Interviewer: The target is dCTP deaminase from a Planctomycetota bacterium: MILSKEQILEELESGRLLIDPFDPSLVGAASVDLTVSRYFRRLSLHGGPIDVRQEADYRDYSELVEVAEDGCIEVNPRETILGITREQVGLPDNLCGWFEGRSRFARLGLLVHISAGFMQPGTRNNQVLEISNMAPRPLRLFPGTPLCQFIFQRTAGNTRHQGRYTRQTIDDFRGTSAGPAKT

The starting binder is this nanobody, numbered sequentially: QVQLVESGGGLVQAGGSLRLSCAVSGRTLSNYSMGWFRQAPGKEREFVATIGWLLGKTLYADSVKGRFTISRDTAKNMVFLQMNSLKIEDTALYYCAVLRPYTDYGKSSPEAYAYWGQGTQVTVSS

Here is the predicted structure of the unmutated complex.
């Protein structure tokens, strides 16, 4: 069962669901908009083929781009970059989550995930976005824009996921595969 | 950091009324629920009431239902506990608390709360 607005608010107010920071104006009928931070990564154009193996780490094949809060980043036609949400989302053991684009931005040719839009129960992280421009013109992204929406669905039982990115933060995104950025 | 300040405690005769207040400072409260707990000497903290910050939904301990009313003022970041028909058994140190934004504990459990005030004493005499 996909959670409606009241059910999302009940999970938040009970402390089972985390969205931090939380802006009530971003809650839709059955979703919560999430905003992009000022931290991005461009995929590296250098080197040979990337071996798609279990130990591969996206930070080894991309370069951090930090944008001023009042600045922007251009995403070229057919380019994929990575972004990360300002909000940390924490799911209880009986909720999973889904990313979707918002139609307002999707109609400009903007994708916010390639194929990994599913968030497992028990995950508590800032969400990495796989941002692709399918338009014939460059797209400018501005920190703080609610680029995507997040949909919550109850699982048929309780479960908790363990994985590399279940606790990933903005500092981890800013860092290297060896560790998070020092603050 | 969150700071909680309770007020409104005091000495009251059985059958009387008191109104407790809790002022919260130092943070945004848009998604945190608030609760009242109490502790009599030699006893563990006992749930009294909670109110959800987003929906305003309330929950009361059975021992206070019908006598106590929790309310909130979201604009002033305040929570109130109106206590009517007070009994000697209501004598305790009353604590205001803020729910953890991410917890497996229920709202009636003290473990669900991250921040606590120093408490205000309520003493009910015969």

Designer: Every structure and binding outcome here comes from computation, with nothing measured.

Interviewer: Does L55->F strengthen the nanobody's binding to the target?

Designer: No, predicted binding gets much weaker. Binder L55, in CDR2, lies against L9, E10 and E13 on a target helix, and its backbone hydrogen-bonds to E13. With phenylalanine, no reliable complex emerges. The rigid ring may be too bulky for that surface.

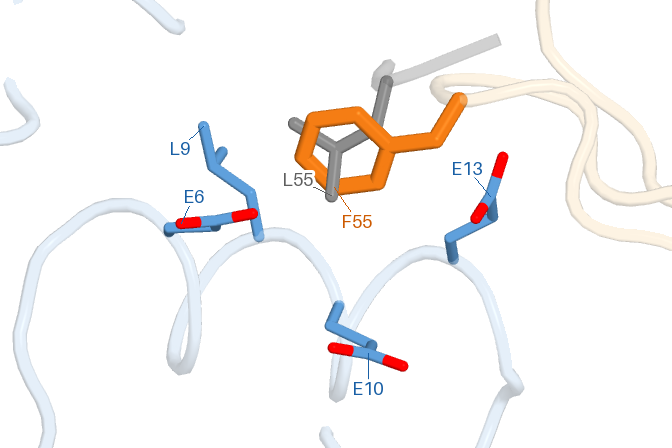
Binder mutation L55->F beside target E6, L9, E10 and E13, with the old side chain gray, the new one orange and target residues blue. Only one of the repeated predictions is pictured each time, with dashes for its possible hydrogen bonds; a bond that most other predictions lack is treated as absent in the text.

Interviewer: What happens to binding in the T103->A mutant?

Designer: It likely drops sharply. Binder T103, in CDR3, rests against the target's loop residue G15, and their backbones share a hydrogen bond. The mutant has no dependable placement. Alanine could make the same bond, so threonine's branched side chain probably supplies packing or holds the loop in shape.

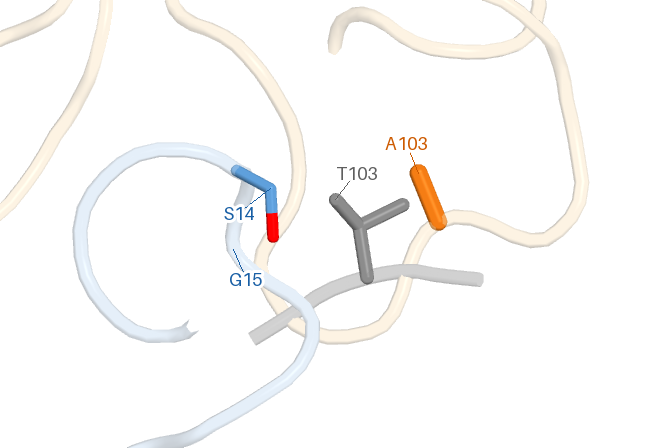
Binder mutation T103->A near target S14 and G15.

Interviewer: Suppose L54->I were introduced. What would happen to binding?

Designer: Probably little change, so the starting design remains the running best. Binder L54 nestles against target L9, E13 and F22. Isoleucine keeps L9 and the backbone hydrogen bond to E13, but trades its other packing for target P24. Binder D104 also loses its salt bridge to target R160, which suggests that bridge is dispensable.

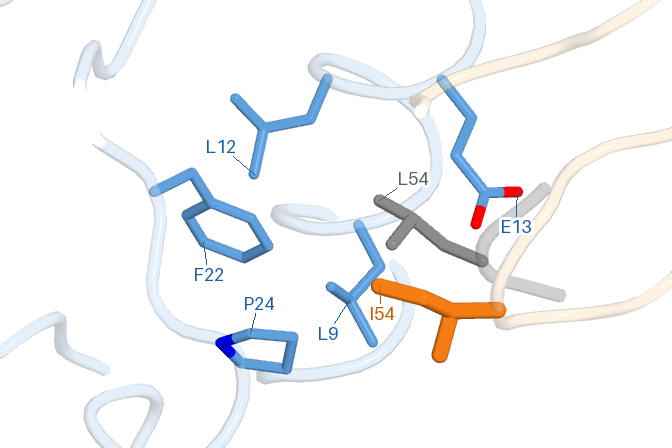
Binder mutation L54->I among target L9, L12, E13, F22 and P24.

Interviewer: Next comes Y102->F + K107->R. What happens to binding?

Designer: Predicted binding increases, making this the running best. Binder Y102 sits among target R16, L18, G90, L91 and R124. Phenylalanine gives up a hydrogen bond to the L91 backbone but keeps that packing and adds L17. Binder R107 leans on target S14, as lysine did. A more hydrophobic ring may suit this leucine-rich patch, though either mutation could explain the gain.

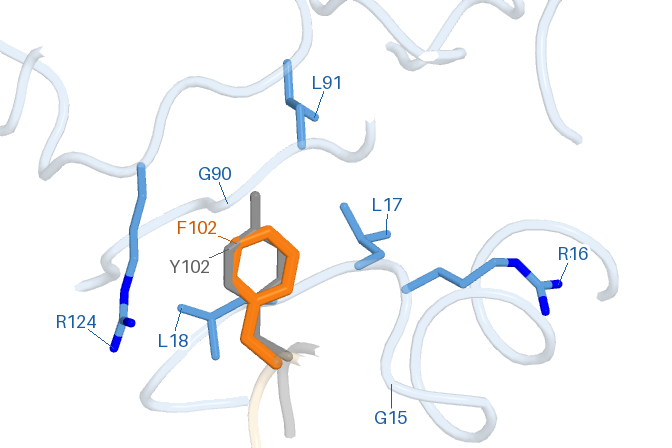
Binder mutation Y102->F with target R16, L17, L18, G90, L91 and R124.

Interviewer: What about W53->Y? Is it worth it?

Designer: Probably, yes. A gain in binding is predicted, and it becomes the running best. Binder W53 only grazes target E13, whereas Y53 presses against it and adds a backbone hydrogen bond. The backbones of binder G56 and K57 also bond to E13, and K57 gains packing with target E10. The smaller ring seemingly lets CDR2 settle around the glutamate.

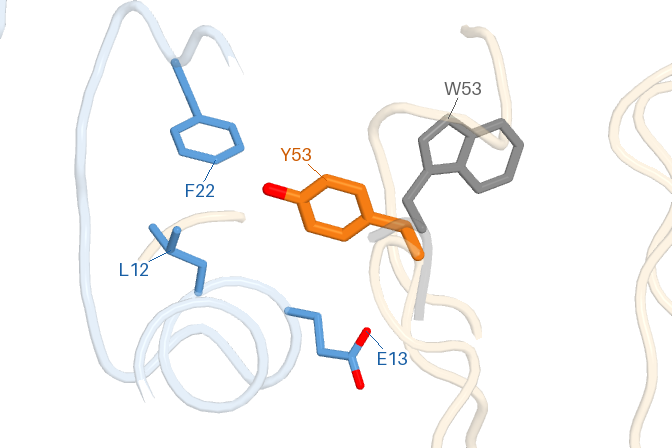
Binder mutation W53->Y near target L12, E13 and F22.

Interviewer: Does L54->F + R100->K + T103->M strengthen binding?

Designer: No, predicted binding is far weaker, with no convincing complex. In the running best, binder L54 meets target L9, L12, E13 and F22, while binder T103 holds target G15 and binder R100 just brushes it. Larger side chains at 54 and 103 could crowd both sites, but the effects can't be separated.

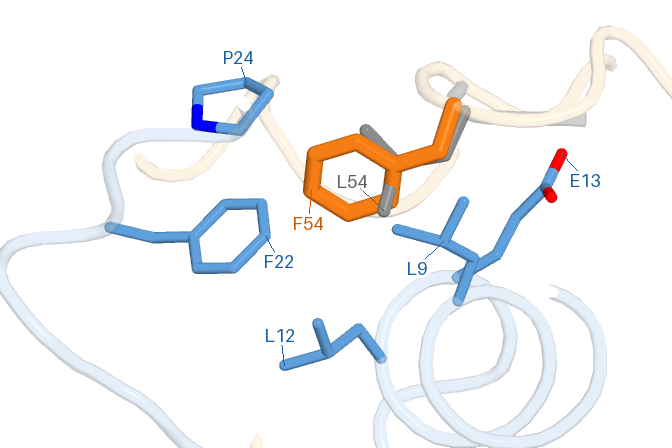
Binder mutation L54->F among target L9, L12, E13, F22 and P24.

Interviewer: What happens to binding with L55->E + F102->A?

Designer: It likely falls steeply, and the binder's placement becomes uncertain. Glutamate at 55 would bring negative charge beside the target's acidic E6, E10 and E13. Alanine at 102 removes the ring that covers the patch around target L18. Either might be enough.

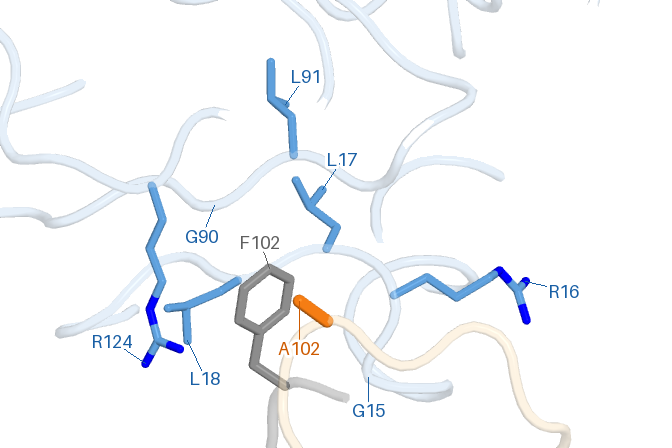
Binder mutation F102->A with target R16, L17, L18, G90, L91 and R124.

Interviewer: Suppose we introduced P101->R + D104->S + A114->E. What would binding do?

Designer: It would likely improve, and all three mutations join the running best. The contacts don't explain why. Binder P101 skims target L12, G15 and L17, and R101 is similarly loose against G15, L17, L18, I19 and F22. Binder S104 lacks the salt bridge D104 makes to target R160, and position 114 has no lasting contact with either side chain.

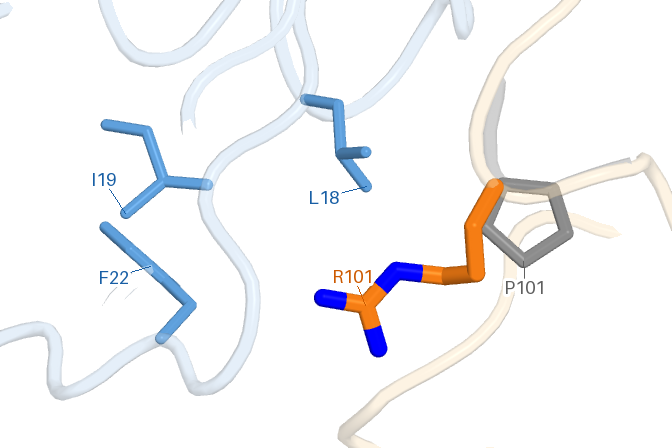
Binder mutation P101->R near target L18, I19 and F22.

Interviewer: Now take K57->R. What happens to binding?

Designer: Predicted binding stays put, so K57 remains. Both side chains form salt bridges with target E6 and E10, and the packing merely shifts from E10 to E6. Positive charge appears to matter more than which residue carries it.

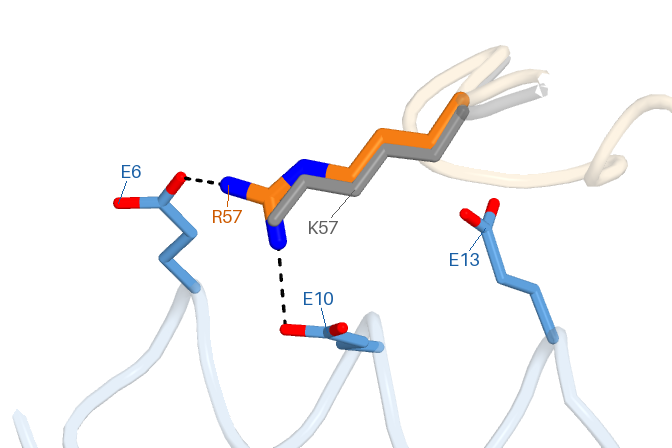
Binder mutation K57->R beside target E6, E10 and E13.

Interviewer: Is L54->M + K57->H + F102->N worth it?

Designer: Probably not; binding is predicted to fall a long way, and no trustworthy arrangement appears. Methionine reshapes the contact with target L9 and F22. Histidine, mostly uncharged, is a poor partner for target E6 and E10, and asparagine replaces the ring at 102 with a small polar group. All three could contribute.

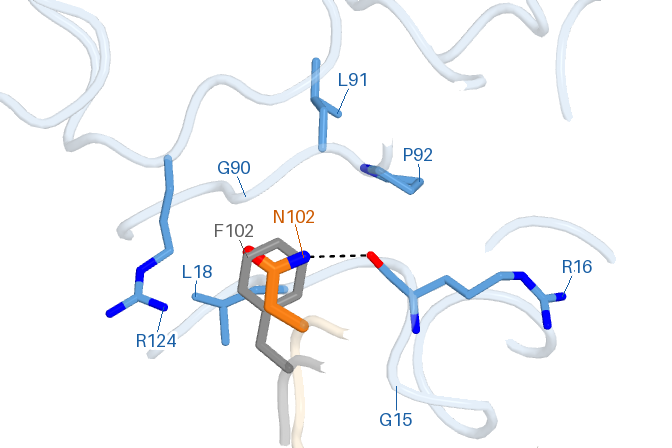
Binder mutation F102->N with target R16, L18, G90, L91 and R124.

Interviewer: Does G52->T + L55->Q + T103->E strengthen binding?

Designer: No, modelled binding gets much weaker. Binder T52 and Q55 each add a hydrogen bond to target E13, but binder Y53 and G56 lose their backbone bonds to it. Position 55 stops packing against target E6 and E10, and binder K57 against E10. Binder E103 keeps its backbone bond to target G15 but loses the packing, although binder S104 now engages G15. The new bonds apparently can't make up for the disturbed fit.

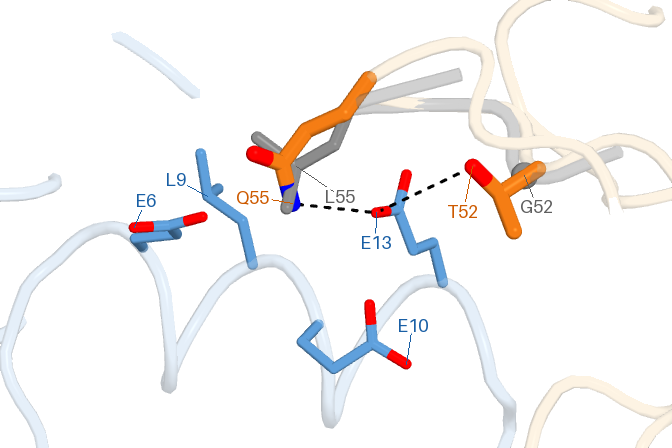
Binder mutations L55->Q + G52->T beside target E6, L9, E10 and E13.

Interviewer: What happens to binding in the R101->K mutant?

Designer: It likely stays about the same, and R101 is kept. Lysine still brushes target G15, L17 and L18 but no longer I19 or F22. Those light contacts seem to contribute little.

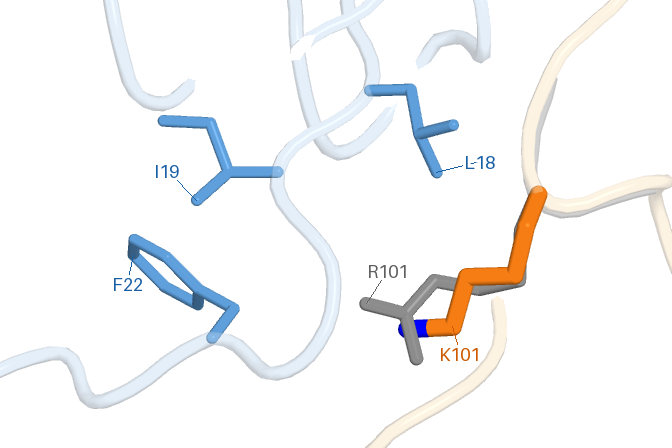
Binder mutation R101->K near target L18, I19 and F22.

Interviewer: Suppose L54->M + R100->N were introduced. What then?

Designer: Binding would probably weaken greatly. Binder M54 keeps leucine's contacts except the one with target L12, and binder N100 grazes target G15 just as arginine does. So small a difference doesn't account for so large a drop.

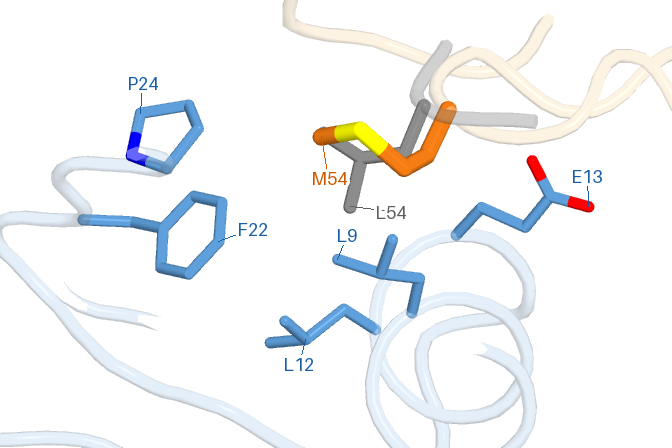
Binder mutation L54->M among target L9, L12, E13, F22 and P24.

Interviewer: Consider L55->K + G56->D. What happens to binding?

Designer: Predicted binding decreases sharply. Binder K55 forms a salt bridge with target E6, but binder K57 loses its own, and of leucine's packing only target L9 remains. Binder D56 loses glycine's backbone bond to target E13. Aspartate may repel that glutamate or strain the turn.

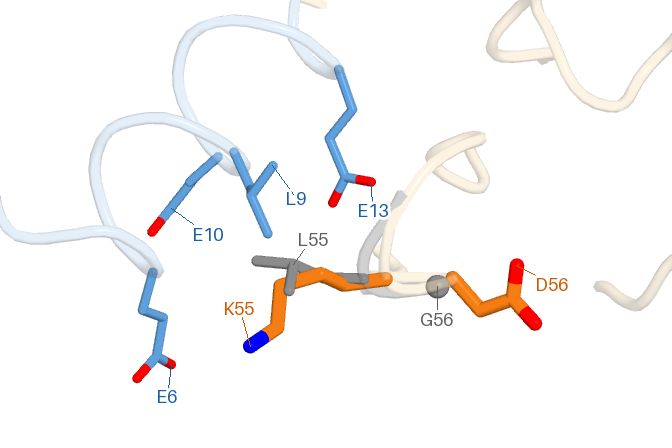
Binder mutations L55->K + G56->D beside target E6, L9, E10 and E13.

Interviewer: And L99->I + F102->V, is that worth it?

Designer: Probably not; a large loss is predicted, with no credible complex. Binder L99 rests against target S14, and isoleucine's different branching may disturb that. Valine at 102 is hydrophobic but probably too short to span the ring's patch, from target R16 to R124.

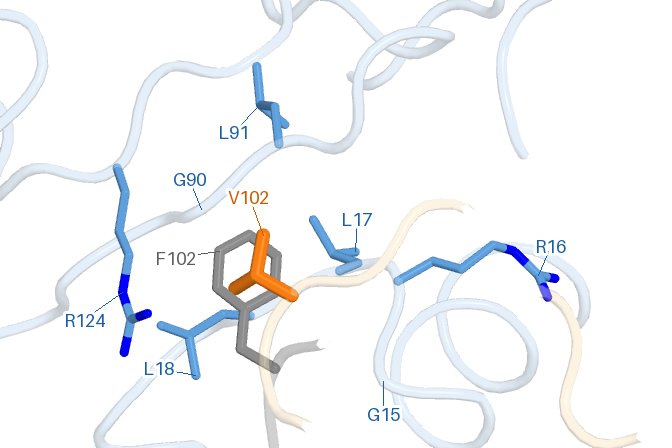
Binder mutation F102->V with target R16, L17, L18, G90, L91 and R124.

Interviewer: Which design is best overall?

Designer: The one carrying W53->Y + P101->R + Y102->F + D104->S + K107->R + A114->E. It has a confidently modelled interface and is predicted to bind far better than the start: QVQLVESGGGLVQAGGSLRLSCAVSGRTLSNYSMGWFRQAPGKEREFVATIGYLLGKTLYADSVKGRFTISRDTAKNMVFLQMNSLKIEDTALYYCAVLRRFTSYGRSSPEAYEYWGQGTQVTVSS

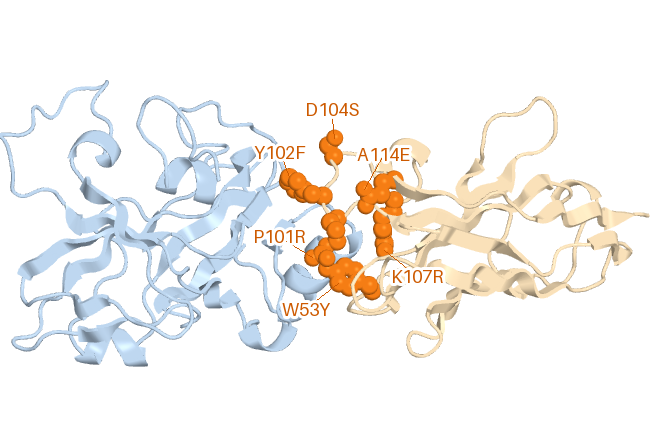
The final complex, with the target pale blue, the binder pale orange and side chains that differ from the start as orange spheres.

Interviewer: So what does this target want from a binder?

Designer: The predictions favor a CDR2 that wraps target E13 in backbone hydrogen bonds, with Y53, leucine or isoleucine at 54, L55 and G56. Lysine or arginine at 57 pairs with target E6 and E10. In CDR3, they favor an aromatic ring at 102 against the target's L18 patch, T103 against target G15, and L99 and R107 beside target S14.

Avoid phenylalanine at 55 and alanine at 103, each predicted to be very costly alone. Polar or charged residues at 55, aspartate at 56, methionine or phenylalanine at 54 and non-aromatic residues at 102 also look unfavorable, though they appear only alongside other mutations.